The target is an autophagy-related protein.

Target sequence: MAKSSFKMEHTLERRQAEASHIREKYPDRIPVIVERAEKSGVPEIDKKKYLVPADLTVGQFVYVVRKRIKLGPEKAIFIFVKNILPPTASMMSVIYEEYKDEDGFLYMTYSGENTFGF

Starting nanobody, numbered sequentially along the chain: QVQLVESGGGVVQPGRSLRLSCAASGSTSSIFFMGWYRQAPGKQRELVASILIGYGSTNYADSVKGRFTISRDNSKNTMYLQMNSLKPEDTAVYYCYAKGLGSDSSPYVDIDSYWGQGTQVTVSS

The two are predicted to dock like this:
């Protein structure tokens, strides 16, 4: 998988400082970075940074991403965490605690395909 | 900001029906999810029924499947819960709930949750 563009543009120290600040200022929110998988066949997202409430499900977040990229209703989209497709009924807070990055952000990647590198 | 106002609660006998309404006002175009939660005395709030705006996909708690129907009137920004074949176990305060996209002017897109004040439904003989 290609490296996160957010991680490439910012040092670990700066990312940690930003995530820490956001968590202190908005303790009821989860900071999420959303990026397109390379060669995914779907549009690029216009905003990559999200603050999501603890009770938002993965499925609801997929719907939000669909709206942001203006994806047609017949086209599929899949959202991955560390190359794993999380269950749509899972709460984002549960996903955050299990998969958050060392910098304090949750990184998610979207694709038009449900598997990478087949 | 979004405000949610419920109506239609009351006291009914088992086997009867009620229809709850939830009127949304304010920044309603940002809403992407609406639903009904309920809270019985001594219990946590539980999702009863929900609808994704746009697609119209619905979801129901197992305890209400086949008896309750969620619907929405897009032109009035009003969500309904038709509750048929009511049981004493359905007694609870019912809350309207919505999620919407917040302001887009910061580096982060905020996703907000909104709650109504609740309406009491009591099912007793």
């Amino acid at each position: 998988m290609a490296k996160s563009s957010f991680k490439m543009e910012h040092t670990l120290e700066r990312r940690q400082a930003e995530a820490s600040h956001i968590r202190e200022k908005y303790p009821d929110r989860i900071p999420v970075i959303v990026e397109r998988a390379e060669k995914s066949g779907v549009p690029e997202i216009d905003k990559k940074k999200y603050l999501v409430p603890a009770d938002l499900t993965v499925g609801q977040f997929v719907y939000v991403v669909r709206k942001r990229i203006k994806l047609g209703p017949e086209k599929a989209i899949f959202i991955f965490v560390k190359n794993i497709l999380p269950p749509t009924a899972s709460m984002m807070s549960v996903i955050y605690e299990e998969y958050k990055d060392e910098d304090g952000f949750l990184y998610m990647t979207y694709s038009g395909e449900n598997t990478f590198g087949f | 900001q979004v405000q949610l106002v419920e109506s239609g609660g009351g006291v009914v006998q088992p086997g009867r029906s009620l229809r709850l309404s939830c009127a949304a006002s304010g920044s309603t175009s940002s809403i992407f999810f609406m639903g009904w939660y309920r809270q019985a005395p001594g219990k946590q709030r539980e999702l009863v029924a929900s609808i994704l705006i746009g697609y119209g996909s619905t979801n129901y708690a197992d305890s209400v499947k086949g008896r309750f129907t969620i619907s929405r009137d897009n032109s009035k920004n009003t969500m309904y819960l038709q509750m048929n074949s009511l049981k004493p176990e359905d007694t609870a305060v019912y809350y309207c709930y919505a999620k919407g996209l917040g302001s887009d002017s910061s580096p982060y897109v905020d996703i907000d949750s909104y709650w109504g004040q609740g309406t009491q439904v009591t099912v007793s003989s």

All structures and binding effects described here come from calculation rather than experiment.

## Variant 1

Q: What does Tyr55Phe + Ser106Gly + Ile111Glu do to the starting binder, our first template?

A: Computed binding goes down sharply, and no reliable complex emerges. In the template, Ile111 of CDR3 sits against target Val52, Pro53, Phe61 and Val64, so burying a charge there is the likeliest problem. Phe55 also lacks the hydroxyl that could bond to target Arg66, while Ser106 had little contact to lose.

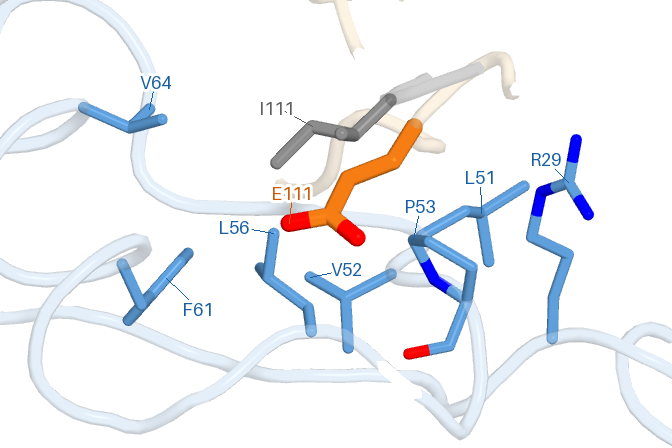
Ile111Glu is overlaid on the template's pose near target Val52, Phe61 and Val64, with the old side chain gray, the new one orange and target residues blue. The close-ups each come from a single predicted structure, whose polar contacts are dashed; the text counts only contacts that most of the models share.

## Variant 2

Q: How does Tyr55Phe + Tyr108Gln + Asp112Ala fare?

A: The calculation strongly disfavors it and cannot place the binder with confidence. The changes remove the Tyr108 ring from target Ile22, Tyr50 and Leu51, the Asp112 charge that pairs with target Arg29, and the Tyr55 hydroxyl. Their separate costs are unknown.

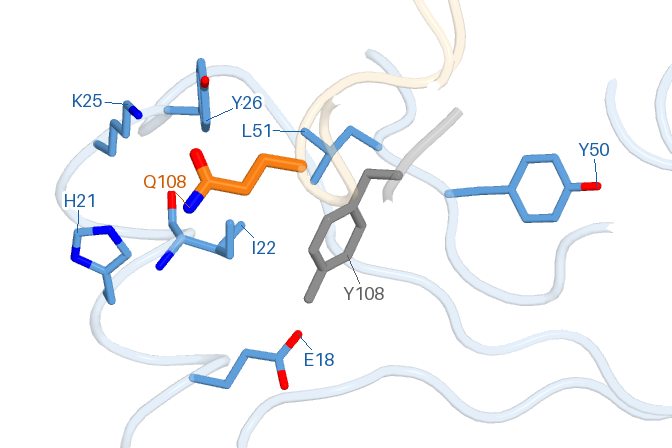
Tyr108Gln is laid onto the template's pose beside target Glu18, Ile22 and Leu51.

## Variant 3

Q: What happens with Asp104Glu + Asp110Glu + Asp112Phe, all in CDR3?

A: This variant comes out far ahead in the prediction and becomes the template. Asp104 formed a salt bridge with target Arg68, whereas the longer Glu104 bridges Lys47 as well. Glu110 keeps the pairing with target Arg29 and adds contact with Leu51, while Phe112 trades a second salt bridge to Arg29 for packing against it. Extra reach and nonpolar contact may both contribute, but no single change can take the credit.

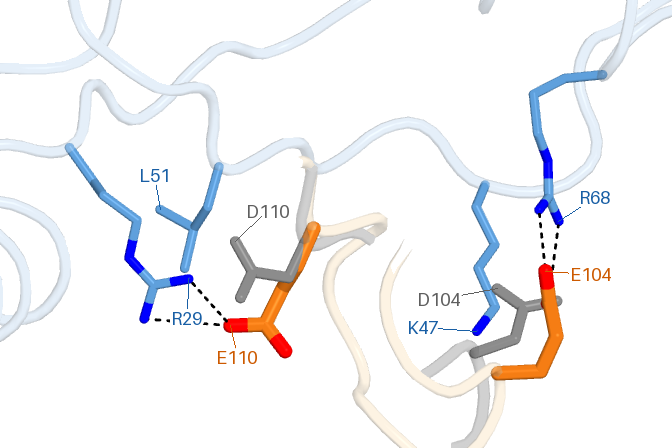
Asp104Glu and Asp110Glu appear with target Arg29, Lys47, Leu51 and Arg68.

## Variant 4

Q: What about Leu101Phe, also in CDR3?

A: Computed binding stays about level, so the template keeps Leu101. Leucine only grazes target Val64, while phenylalanine rests on both Val64 and Lys67. Elsewhere, binder Ile111 loses contact with target Leu56, which may offset the gain.

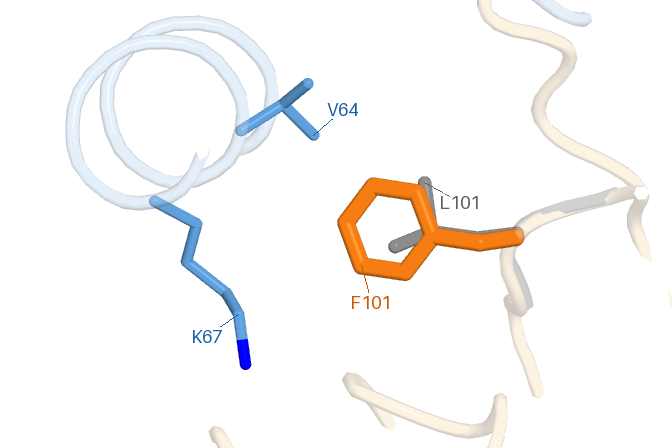
Leu101Phe is shown beside target Val64 and Lys67.

## Variant 5

Q: Is Gly54Phe + Leu101Ile + Glu104Tyr expected to help or hurt?

A: It is expected to hurt. Phe54 in CDR2 adds packing against target Tyr63, and Ile101 meets target Val64, but Tyr104 finds no lasting partner. Losing the salt bridges to target Lys47 and Arg68 probably outweighs the new nonpolar contacts.

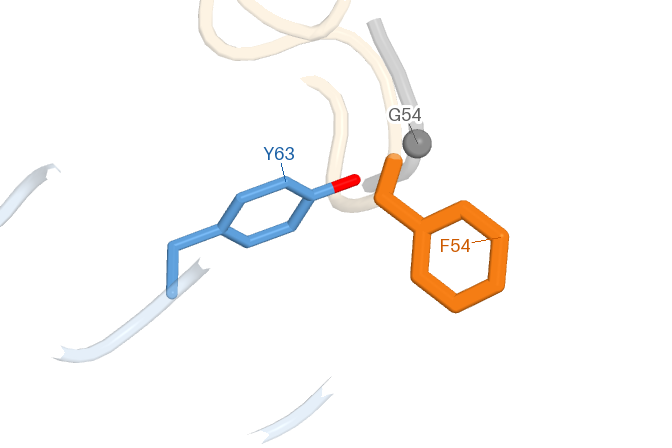
Gly54Phe is shown with target Tyr63.

## Variant 6

Q: What does Glu104Ser do on its own?

A: Computed binding falls steeply. Glutamate made two salt bridges and a backbone hydrogen bond at target Lys47 and Arg68, whereas serine holds no steady contact. Nearby, binder Ser106 also loses its hydrogen bond to target Lys47. This single change suggests that the basic patch needs a negative charge within reach.

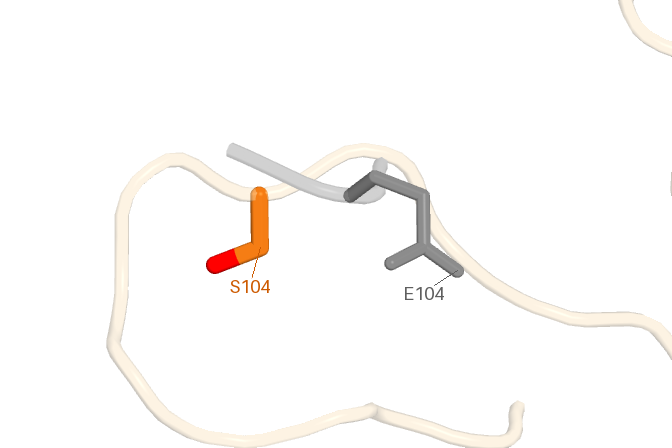
Glu104Ser is shown with the old binder laid onto the new pose and no target residue near enough to draw.

## Variant 7

Q: Where does Tyr55Trp + Tyr108Glu + Ile111Phe land?

A: It lands far behind in the prediction. Trp55 and Phe111 both touch more of the target than their predecessors, but Glu108 gives up packing with target Ile22 and Tyr50 and brings a negative charge near Glu18. Repulsion is a plausible cause, and crowding by Phe111 may add to it.

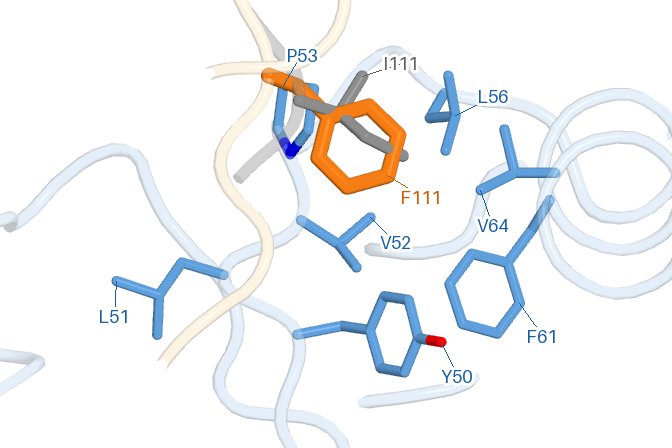
Ile111Phe sits among target Tyr50, Val52, Leu56, Phe61 and Val64.

## Variant 8

Q: How does the calculation treat Tyr55Ser + Tyr97Gly + Glu110Ile?

A: It finds little difference, and the template stands. Ser55 loses the hydrogen bond to target Arg66 but makes a backbone one to Tyr63, and Gly97 drops a bond to target Asp55. Ile110 gives up the salt bridge with target Arg29 and lies against Tyr26 and Leu51. Either these polar contacts matter little, or gains and losses cancel.

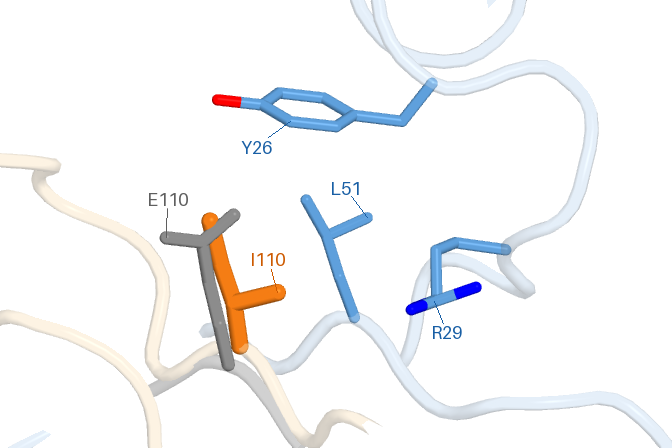
Glu110Ile is drawn with target Tyr26, Arg29 and Leu51.

## Variant 9

Q: What follows from Phe33Ala in CDR1?

A: Computed binding goes up, and this variant becomes the template. Alanine still touches target Gln60, as the ring did. Around it, binder Tyr97 moves its hydrogen bond from target Asp55 to Gln60, and binder Lys99 lets go of Gln60. The smaller side chain may let its neighbors settle more comfortably, though the contacts alone do not explain the gain.

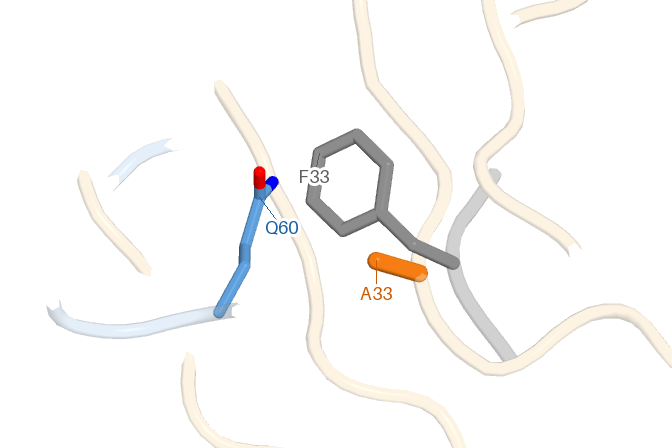
Phe33Ala is shown next to target Gln60.

## Variant 10

Q: Which way does Tyr55Ala + Glu104Leu + Tyr108Arg move computed binding?

A: It goes down by a wide margin. Ala55 no longer reaches target Tyr63 or Arg66. Leu104 touches target Lys67 and Arg68 but cannot form salt bridges, and Arg108 leaves target Glu18 and Ile22 to lie against Arg29 and Leu51. Given Glu104Ser, the missing acid is probably part of the cost.

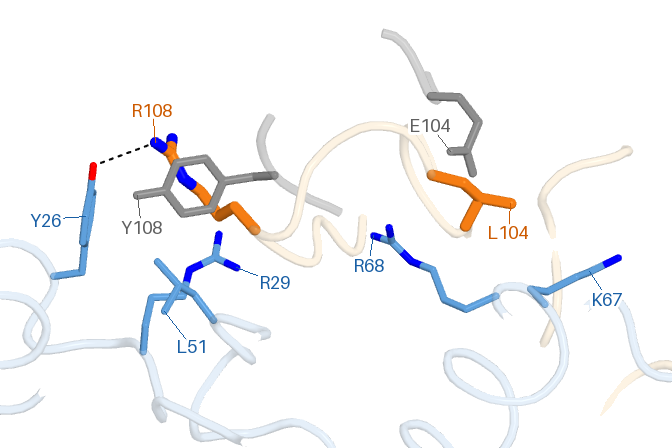
Tyr108Arg and Glu104Leu appear near target Arg29, Leu51, Lys67 and Arg68, with the old binder laid onto the new pose.

## Variant 11

Q: What should we expect from Leu52Pro + Tyr55Trp + Pro107Thr?

A: The calculation disfavors it. Pro52 loses leucine's contacts with target Gln60 and Tyr63, and Trp55 exchanges target Arg66 for Gly72 and Pro73. Binder position 107 is marginal either way. Proline may distort CDR2, which would fit the loss of binder Gly54's backbone bond to target Tyr63.

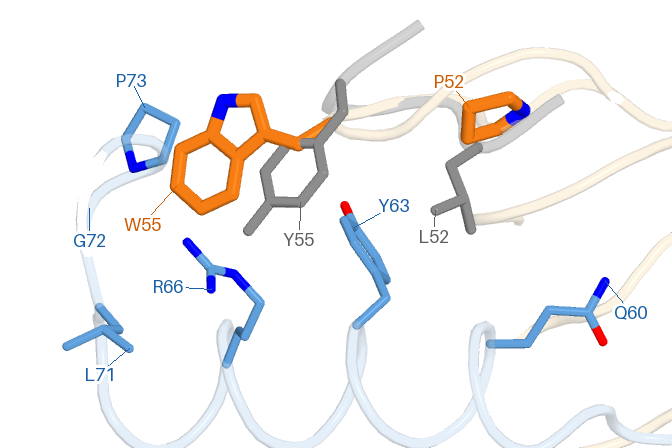
Tyr55Trp and Leu52Pro are drawn with target Gln60, Tyr63, Arg66 and Pro73.

## Variant 12

Q: How does Ile53Tyr in CDR2 compare with the template?

A: The two are roughly tied in the prediction, so Ile53 stays. Isoleucine has no steady target contact, and tyrosine merely brushes target Tyr63. Binder Tyr55 loses its hydrogen bond to target Arg66, again suggesting that this bond is dispensable.

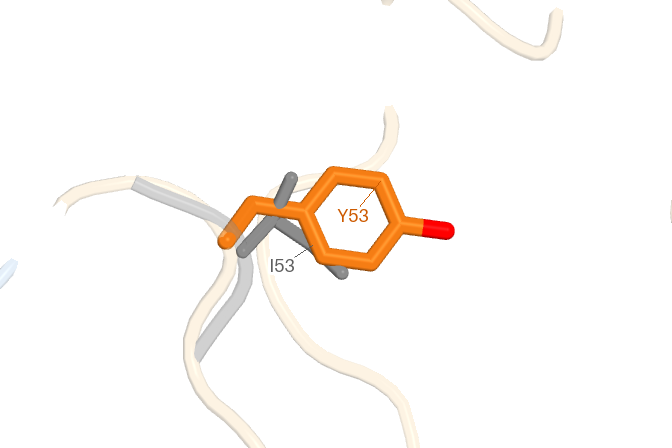
Ile53Tyr is shown with no target residue close enough to draw.

## Variant 13

Q: What is the effect of Phe32Gly + Tyr97Trp + Tyr108Phe?

A: It is expected to hurt badly, and the binder has no dependable placement. Glycine removes the CDR1 ring that covered target Leu56, Tyr63 and Val64, a plausible major loss. The replaced tyrosines also bonded to target Gln60 and Glu18, so the blame cannot be assigned to one change.

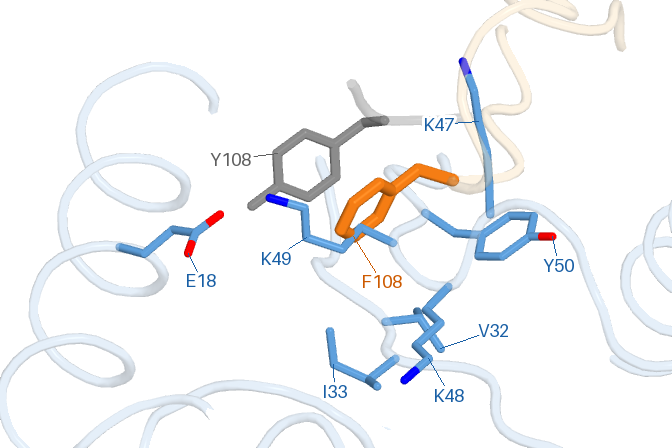
Tyr108Phe is overlaid on the template's pose near target Glu18, Lys49 and Tyr50.

## Variant 14

Q: What if Ala33Phe + Glu104Asp + Phe112Asp restores three starting residues?

A: The variant comes out far behind in the prediction. Yet Asp104 bridges target Lys47 and Arg68, Asp112 regains its salt bridge with target Arg29, and Phe33 still touches target Gln60, so the contacts explain little. Glu110 is retained and evidently cannot sustain the earlier gains alone.

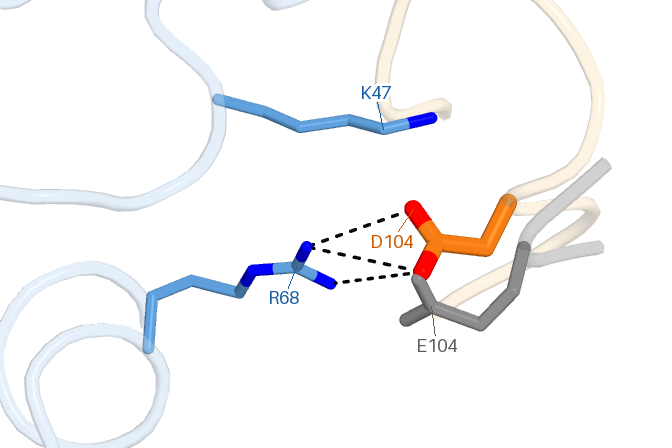
Glu104Asp appears with target Lys47 and Arg68.

## Variant 15

Q: How does the single change Ile111Trp turn out?

A: It is heavily disfavored by the calculation, with no trustworthy complex. Ile111 nestles against target Val52, Pro53, Leu56 and Val64 while its backbone pairs with target Leu51. Tryptophan is probably too large to fit without disturbing that pairing.

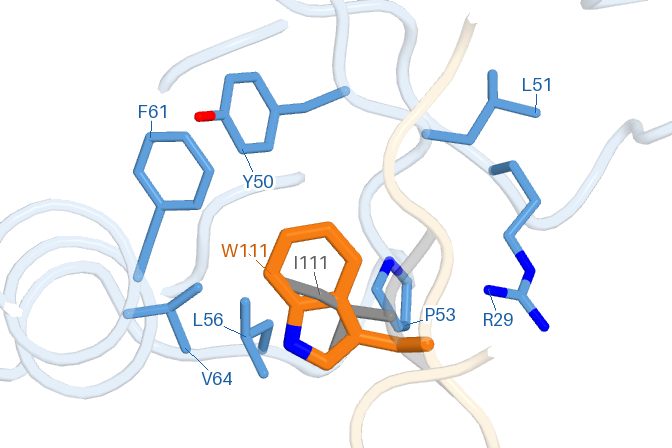
Ile111Trp is shown among target Leu51, Pro53, Leu56, Phe61 and Val64.

## Variant 16

Q: What does Tyr108Gln do by itself?

A: Computed binding hardly moves, and the template keeps Tyr108. Glutamine loses contact with target Glu18, Ile22 and Tyr50 but stays against Lys49 and Leu51. The ring therefore seems less important than its contacts imply. Variant 2 may have suffered from its other changes or from the combination, though its template was different.

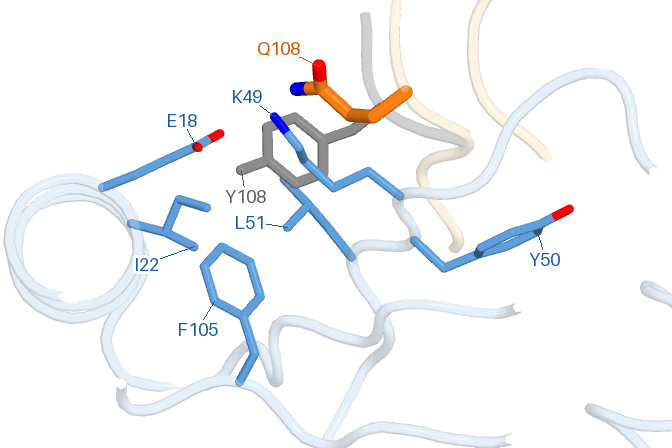
Tyr108Gln is drawn with target Glu18, Ile22, Lys49 and Leu51.

## Variant 17

Q: Where does Glu104Trp + Ser106Trp + Tyr108Phe leave the design?

A: It ends up far behind in the prediction, without a credible bound arrangement. Trp104 cannot replace the salt bridges to target Lys47 and Arg68, and Trp106 adds bulk where serine made a backbone bond to Lys47. Lost charge and a crowded loop are both reasonable explanations.

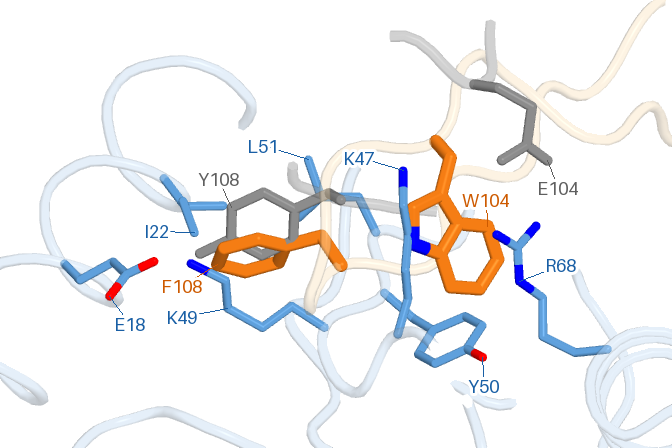
Tyr108Phe and Glu104Trp are laid onto the template's pose near target Glu18, Lys47, Tyr50 and Arg68.

## Variant 18

Q: What happens with Ser106Gly alone?

A: The prediction is essentially unchanged, and Ser106 stays. Glycine preserves the backbone hydrogen bond to target Lys47, so the serine side chain appears to add little. Binder Glu104 loses its salt bridge to the same lysine without evident cost.

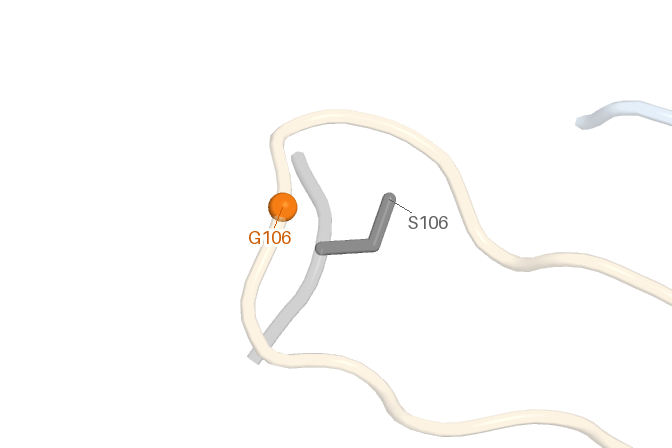
Ser106Gly is shown without target residues, none being near enough to draw.

## What the target wants

The best design overall is variant 9, which carries Phe33Ala + Asp104Glu + Asp110Glu + Asp112Phe and comes out far ahead of the start in the prediction.

Final sequence: QVQLVESGGGVVQPGRSLRLSCAASGSTSSIFAMGWYRQAPGKQRELVASILIGYGSTNYADSVKGRFTISRDNSKNTMYLQMNSLKPEDTAVYYCYAKGLGSESSPYVEIFSYWGQGTQVTVSS

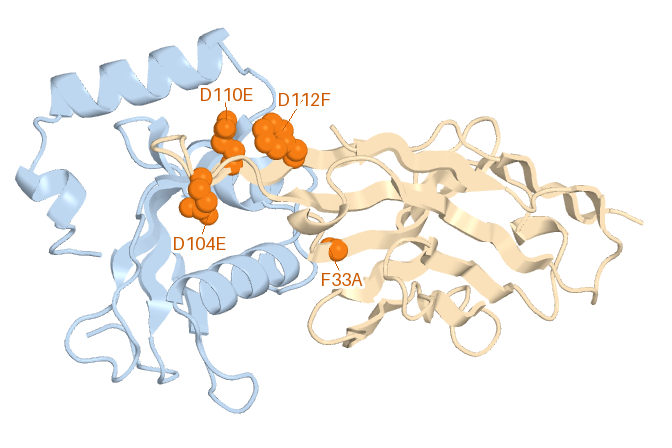
The final complex shows the target in pale blue and the binder in pale orange, with side chains that differ from the start as orange spheres.

The predictions favor a CDR3 that runs along the target's strand, with binder Val109 and Ile111 pairing backbone to backbone with target Lys49 and Leu51. At binder position 111 they favor a medium-sized hydrophobic side chain. Tryptophan alone is strongly disfavored there, as are combinations containing glutamate or phenylalanine. At 104 they favor glutamate, facing target Lys47 and Arg68. Every variant that replaces it falls behind, although only serine was tested alone.

Against the target helix bearing Gln60, Tyr63 and Val64, the calculation prefers alanine to phenylalanine at binder position 33. Binder Phe32 and Leu52 supply nonpolar packing there, and Phe112 lies against target Arg29. All three appear worth keeping, on evidence from combined changes only.

Binder positions 53, 101 and 106 tolerate the single changes tried, and 55, 97 and 110 tolerate one joint change. Position 108 accepts tyrosine or glutamine, while charged residues and phenylalanine there occur only in strongly disfavored combinations. Above all, the predictions argue against removing the acid at 104, putting charge or bulk at 111, and assuming that more contact means tighter binding.